Substitutions in a helical minibinder against the acetylase RimI

The surface covered by this binder lay on RimI, the ribosomal protein S18 acetylase, from Bacillaceae. It included a strand near the target's N terminus, a helix bearing lysine, arginine and histidine, a small hydrophobic patch formed by two isoleucines, and surrounding loops rich in acidic residues. The binder, 64 residues long, met it with two helices. Nothing was measured in a laboratory: the structures were predicted, and each effect was judged from the computed interface.

Target sequence: MTNIVVTILNEKDAESYWNLRLEALKEAPDAFLTSYDEALQRVNPVEQVAQQLSSEESITFGAFSEDSLVGVTTLKFTDKEKERHKAFLLAMYVTPQYQNHGIAKQLIFKAIQTARRHGEIEQIHLSVVSINPAAIHLYESIGFKAYATEPRALKTEKGYLDECLMVLSL

Starting binder sequence: MTLDRGEAILEAAHDRRMARIAAYVEKNGIPLDSPEGRAMRQSAYRLYMKIRSEIRNKYPVSQQ

Structure prediction before any mutation:
Amino acid sequence: MTNIVVTILNEKDAESYWNLRLEALKEAPDAFLTSYDEALQRVNPVEQVAQQLSSEESITFGAFSEDSLVGVTTLKFTDKEKERHKAFLLAMYVTPQYQNHGIAKQLIFKAIQTARRHGEIEQIHLSVVSINPAAIHLYESIGFKAYATEPRALKTEKGYLDECLMVLSL
Amino acid sequence: MTLDRGEAILEAAHDRRMARIAAYVEKNGIPLDSPEGRAMRQSAYRLYMKIRSEIRNKYPVSQQ
């Protein structure tokens, strides 16, 4: 039905990524550490994103409907020898109009495929606010397993949010 | 060539390269997690990511 292409982002996608990031912070503020207001204060944000997208420290995947970027996630690597077998899945967002179309799952599968191709990654870790059962069920359906709860992981205006810590073994 | 086809060719080539590295280190008694084994795998992965980025730049995401 909707034809979605999932691939890596590079520096040419920086403006599209930044615009989607601002949307994400407004639409789902409890899912992110950075507030919308903090993001608006960033100096040269598109240039900073372009540098991030070209960095070897992480890979950002984008889901495109035609030429429109509608979803993203980031696979973050570590640089320490004792932790190099781990990667972290971060910054998952799909714009509301495209939710419930399997796009988040496609993004995660592309990240897993890439982690397998890395050759040294054995585990992918993520955290998700405990009051988001839909996201937890999605990750479980892919094979992530909860192993801990971080109490009071986020302090918000309305109180604290715990986070569920999950891992996928490759 | 399309984006999808280019990526599929890259994936197969990378898998073959990684298999050759594994065979080489086994034949020569090099631990895969040694500095030498790691350097070979990291070099292959960096090449894989460079080519994947080049494919993304060359072929538009809008399909045909």
């Amino acid at each position: 039905m909707t034809n979605i292409v999932v691939t890596i982002l590079n520096e040419k996608d920086a403006e599209s990524y930044w615009n989607l990031r601002l949307e994400a912070l407004k639409e789902a503020p409890d899912a992110f550490l950075t507030s919308y207001d903090e993001a608006l204060q960033r100096v040269n944000p598109v240039e900073q994103v372009a540098q991030q997208l070209s960095s070897e420290e992480s890979i950002t995947f984008g889901a495109f409907s035609e030429d429109s970027l509608v979803g993203v996630t980031t696979l973050k690597f570590t640089d320490k020898e004792k932790e190099r077998h781990k990667a972290f899945l971060l910054a998952m967002y799909v714009t509301p109009q495209y939710q419930n179309h399997g796009i988040a799952k496609q993004l995660i599968f592309k990240a897993i495929q890439t982690a397998r191709r890395h050759g040294e990654i054995e585990q992918i870790h993520l955290s998700v606010v405990s009051i988001n059962p839909a996201a937890i069920h999605l990750y479980e359906s892919i094979g992530f397993k909860a192993y801990a709860t971080e109490p009071r992981a986020l302090k918000t205006e309305k109180g604290y949010l715990d986070e569920c810590l999950m891992v996928l073994s490759l | 060539m399309t984006l999808d086809r280019g990526e599929a060719i890259l994936e197969a080539a990378h898998d073959r390269r990684m298999a050759r590295i594994a065979a080489y280190v086994e034949k020569n008694g090099i631990p895969l997690d040694s500095p030498e084994g790691r350097a070979m795998r990291q070099s292959a992965y960096r090449l894989y990511m460079k080519i994947r980025s080049e494919i993304r730049n060359k072929y538009p995401v809008s399909q045909q």

Each candidate was made from the best design so far, the incumbent, and compared with it. All substitutions were in the binder.

The first candidate carried R41F, in the second helix. Binder Arg41 had formed a salt bridge with target Glu120 and a hydrogen bond to the backbone of target Gly119. The result was a large predicted loss. The candidate could not be placed reliably, so its contacts were unknown, but a phenyl ring has neither the charge nor the hydrogen bond donors to replace those interactions.

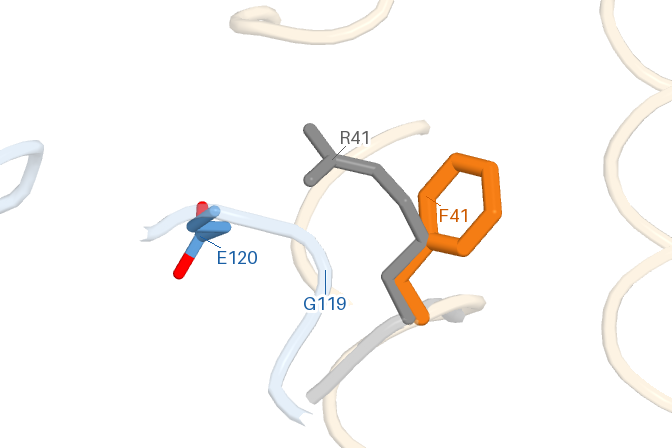
R41F near target Gly119 and Glu120, laid onto the incumbent's pose, with the old side chain gray, the new one orange and target residues blue. Each close-up shows one of several predicted models, with close polar atoms joined by dashes; some don't hold up in repeat predictions, and the text doesn't count them.

Next came R38L, one turn earlier. Binder Arg38 had rested against target Glu120 and Arg84, despite sharing the latter's positive charge. The modelled interface deteriorated sharply, and no dependable binding position emerged. Any relief from repulsion was apparently outweighed by losing a long, polar side chain among charged loops.

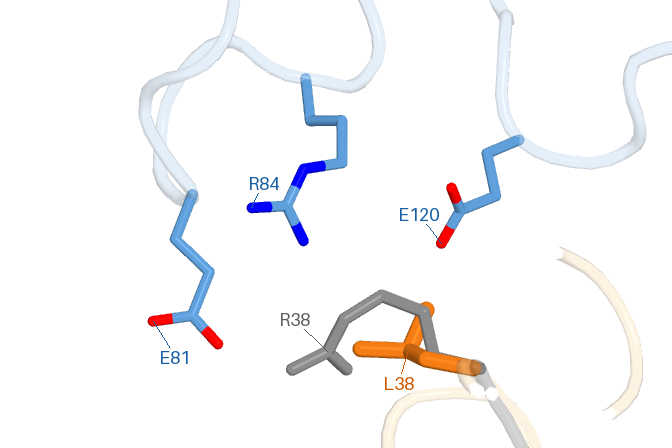
R38L laid onto the incumbent's pose, with target Glu81, Arg84 and Glu120.

E11K/R38H changed the same arginine together with binder Glu11, which had lain against target Arg117 from the first helix and formed a salt bridge with it. The pair was computed to be strongly unfavorable. Its placement was uncertain. Lysine would be expected to repel Arg117, although its effect could not be separated from that of the histidine.

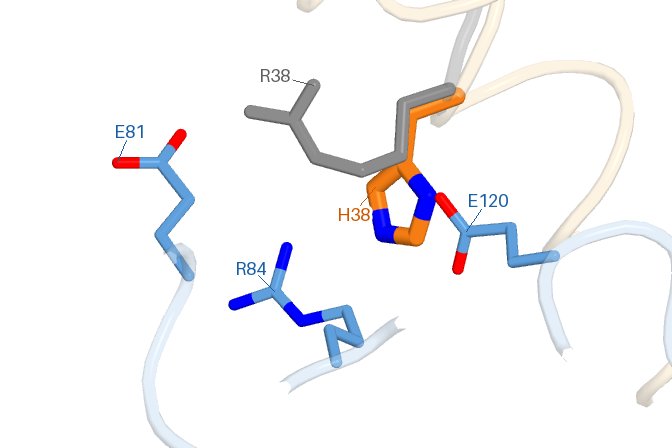
R38H overlaid on the incumbent's pose beside target Glu81, Arg84 and Glu120.

R38F put an aromatic ring where binder Arg38 had met target Arg84 and Glu120. This was predicted to impair binding, though less severely than leucine had. Again there were no trustworthy contacts to inspect. Taken together, the two single substitutions suggested that hydrophobic bulk was a poor replacement for arginine here.

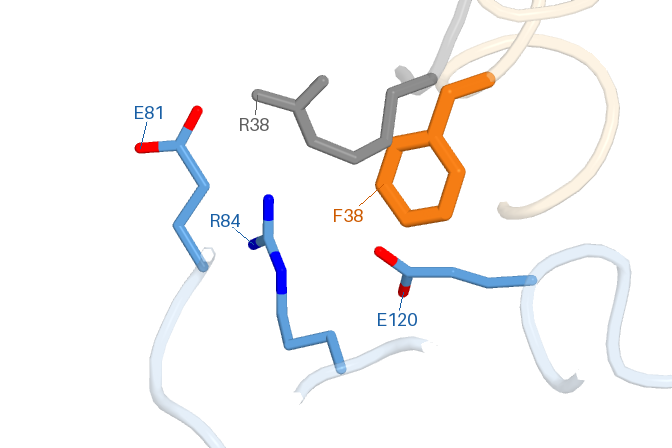
R38F with target Glu81, Arg84 and Glu120.

H14N/R41G altered two binder residues that had hydrogen bonded to the target's backbone: His14 at Arg117, against which it also packed, and Arg41 at Gly119, alongside its bridge to Glu120. A large predicted loss followed, with no reliable pose. Asparagine may have been too short, while glycine removed a side chain and could have destabilized the helix. Either might have been responsible.

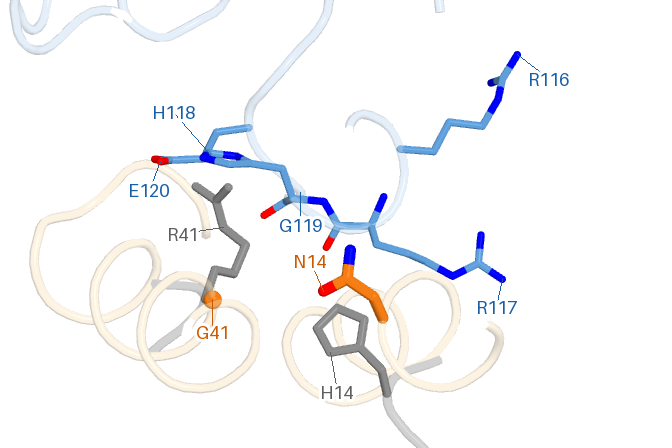
H14N/R41G on the incumbent's pose, with target Arg116, Arg117, His118, Gly119 and Glu120.

In R46V/Q63E, the binder residues replaced were Arg46, which had paired with target Glu56, and Gln63, which had sat in the tail without a lasting contact. The modelled interface deteriorated greatly and left the binder's position unresolved. Losing a salt bridge and placing a beta-branched residue in a helix were plausible causes, but the tail substitution was not tested separately.

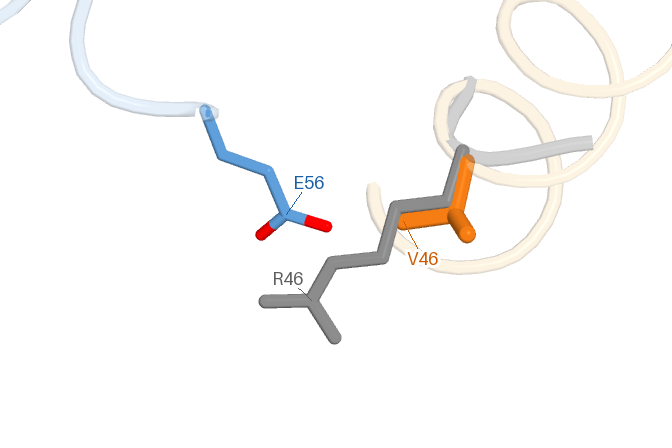
R46V laid onto the incumbent's pose opposite target Glu56.

D15N/M18L lay in the first helix, where binder Asp15 had formed another salt bridge with target Arg117 and binder Met18 had only grazed target Gly119. The combination was computed to be very unfavorable. No pose could be trusted, though neutralizing the aspartate may have loosened the hold on Arg117, with an unknown contribution from the leucine.

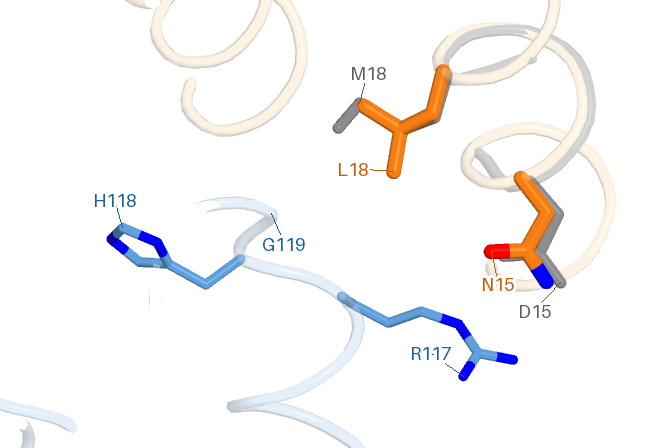
D15N/M18L on the incumbent's pose, beside target Arg117, His118 and Gly119.

R56N shortened a residue near the end of the second helix. Binder Arg56 had lain across target Thr7 and Ile8, hydrogen bonded to the Ile8 backbone and formed a salt bridge with target Asp13. The substitution was predicted to impair binding severely. The new arrangement was uncertain, but a short, neutral asparagine could hardly have served all three partners.

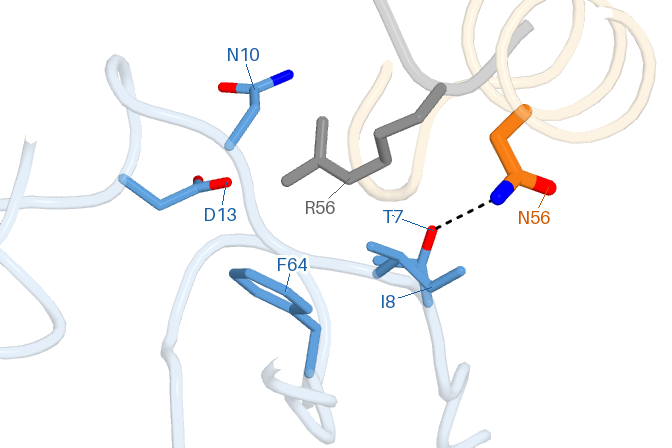
R56N among target Thr7, Ile8, Asn10, Asp13 and Phe64.

E7R/Q42F touched both helices. Binder Glu7 had made a hydrogen bond to target Thr7 and a salt bridge with target Lys110, while binder Gln42 had brushed target Arg84 and Glu120. The outcome was a predicted loss, so the starting design remained the incumbent. Without a dependable pose, repulsion between the new arginine and Lys110 was only a possibility, and the phenylalanine might also have mattered.

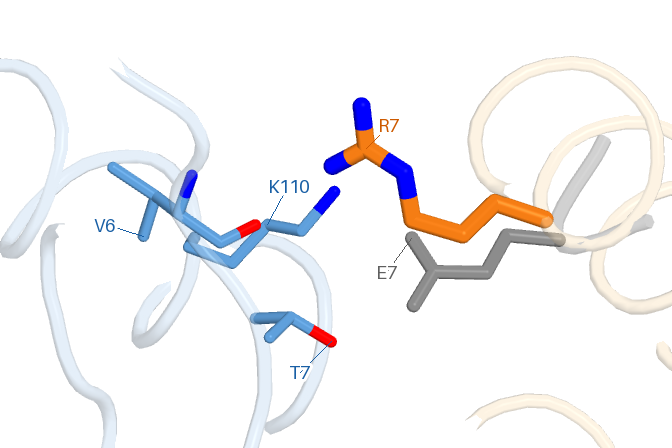
E7R overlaid on the incumbent's pose, with target Val6, Thr7 and Lys110.

E11D kept the charge of binder Glu11, a partner of target Arg117, and shortened it by one methylene group. It brought a large predicted gain and became the incumbent. Asp11 retained both the packing and the salt bridge, and the distant binder Ser62 now touched target Glu66. These contacts did not explain the size of the gain, although a less flexible acid might have held the arginine in a better geometry.

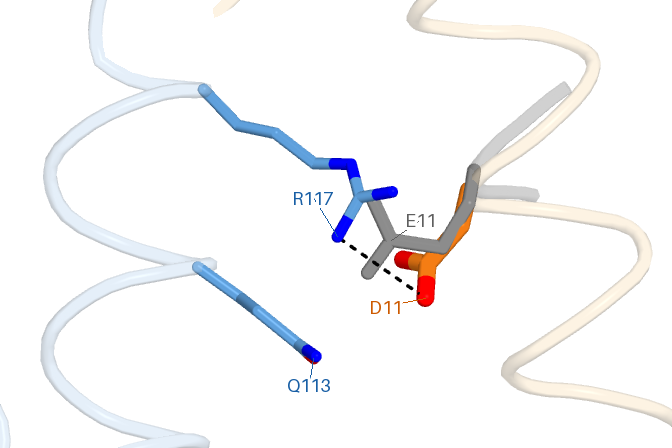
E11D beside target Gln113 and Arg117.

Y45F removed the hydroxyl from binder Tyr45, which had leaned on target Arg117 and His118 from the middle of the second helix. The modelled interface improved, and the substitution was carried forward with E11D. Phe45 kept those neighbors and also reached target Ile59, Phe77 and Thr114, probably because the plain ring settled more easily into a largely nonpolar patch. Elsewhere, binder Ser53 gained a hydrogen bond with target Asn10, binder Arg38 switched its salt bridge from target Glu120 to Glu81, and binder Glu7 lost its bridge to target Lys110.

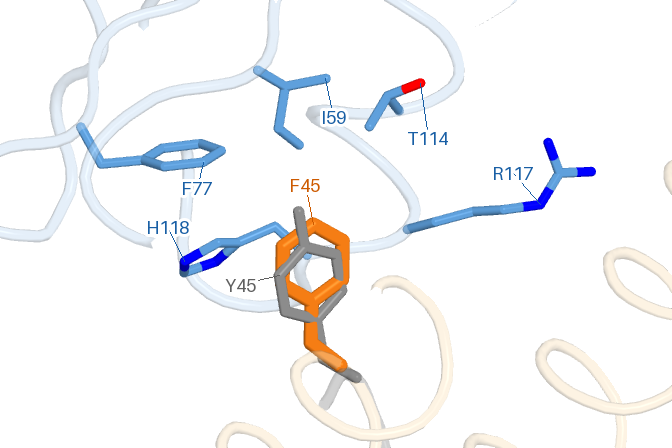
Y45F with target Ile59, Phe77, Thr114, Arg117 and His118.

D15N was then tried alone, replacing the binder aspartate that paired with target Arg117 by its neutral amide. It was computed to be unfavorable. Asn15 scarcely reached the arginine, and a new hydrogen bond to Arg117 from binder Tyr48 did not compensate. Since aspartate and asparagine are nearly the same size, the charge was probably what counted.

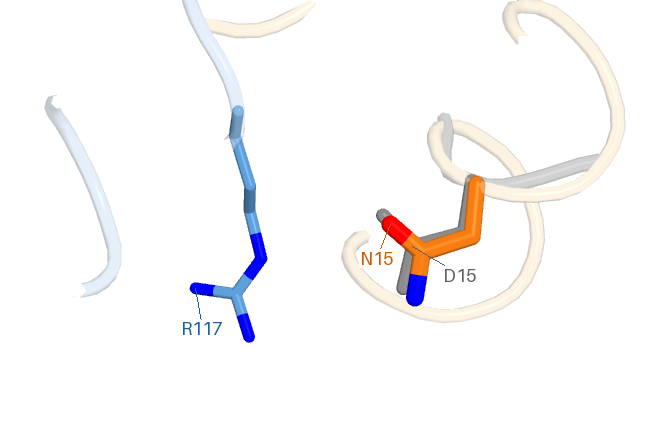
D15N next to target Arg117.

R41E/R46K reversed one charge and conserved another. In the incumbent, binder Arg41 had hydrogen bonded to the backbone of target Gly119, and binder Arg46 had both packed against and paired with target Glu56. A predicted loss resulted. Glu41 touched Gly119 without the hydrogen bond, and Lys46 kept only the salt bridge. An acid near target Glu120 seemed a poor match, but both substitutions had given up a contact.

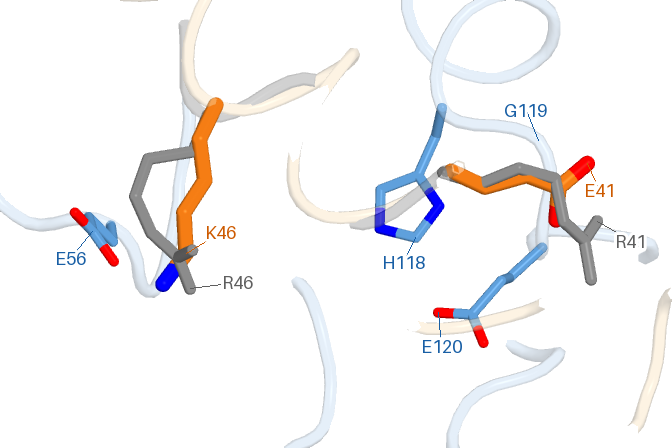
R41E/R46K with target Glu56, His118, Gly119 and Glu120.

L32R/R52N combined a loop position with one in the second helix. Binder Leu32 had made no persistent contact, while binder Arg52 had touched target Ile8 and sat near the positively charged target Lys110. The pair was predicted to improve binding, and both joined the incumbent. Arg32 hydrogen bonded to the backbone of target Gly119, as binder Arg41 gave up that role and paired with target Glu120. Asn52 still touched Ile8, and binder Glu7 regained its bridge to Lys110. The benefit could have come from the new loop contact, from reduced repulsion, or from both.

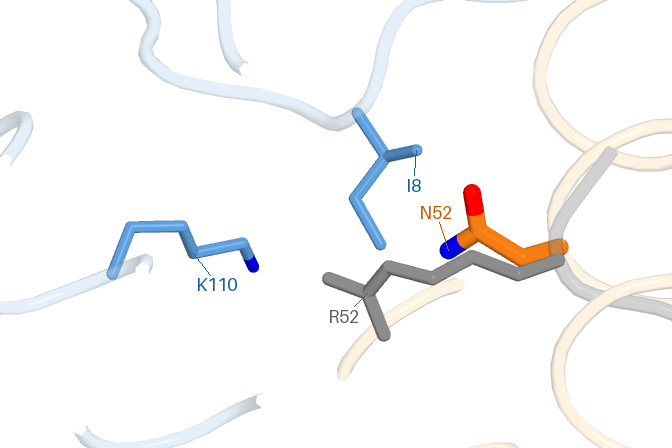
R52N beside target Ile8 and Lys110.

G6A added a methyl group to binder Gly6, a first-helix residue with no regular target partner. The modelled interface was essentially unchanged, and the incumbent was retained. Ala6 made no steady contact either, so alanine's greater preference for helices seemed to matter little here.

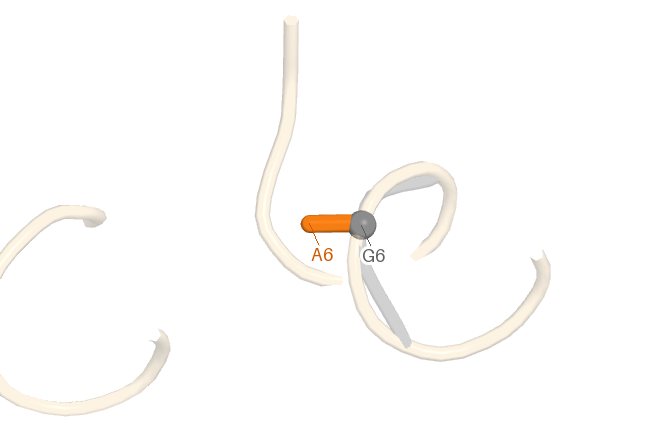
G6A, with no target residue near enough to be drawn.

R56D placed an acid where binder Arg56 had engaged target Thr7, the Ile8 backbone and Asp13. The predicted loss was large. Asp56 kept only the contact with Thr7, and hydrogen bonds from binder Glu7 to Thr7 and from binder Ser53 to target Asn10 also disappeared. As with asparagine, lost reach and positive charge were the likely cause, perhaps compounded by repulsion from Asp13.

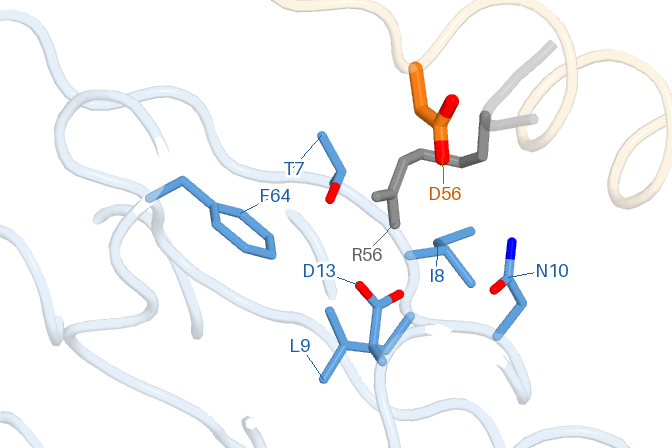
R56D among target Thr7, Ile8, Leu9, Asn10, Asp13 and Phe64.

The best design overall was therefore E11D/L32R/Y45F/R52N, which showed a large predicted gain over the start and had a confidently modelled interface.

Final binder sequence: MTLDRGEAILDAAHDRRMARIAAYVEKNGIPRDSPEGRAMRQSAFRLYMKINSEIRNKYPVSQQ

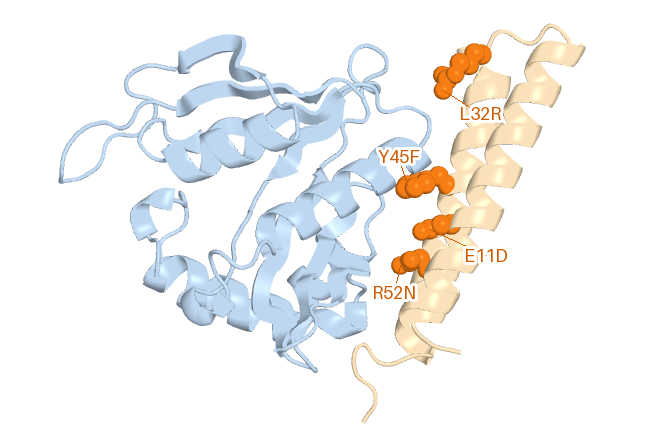
The final complex, with the target pale blue, the binder pale orange and the side chains of E11D/L32R/Y45F/R52N as orange spheres.

The predictions favored a binder that surrounded target Arg117, using acids at positions 11 and 15, preferably aspartate at 11, with His14 and Tyr48 alongside. They preferred phenylalanine to tyrosine at binder position 45, which joined Met49 against target Ile59. Long, positive side chains suited the edges: binder Arg56 toward target Asp13 and the Ile8 backbone, binder Arg38 and Arg41 near target Glu120, and, less certainly, binder Arg46 toward target Glu56. Binder Arg32 and a neutral Asn52 were favored as a pair. The changes to avoid were hydrophobic replacements at 38 or 41, short side chains at 56, and loss of negative charge around target Arg117.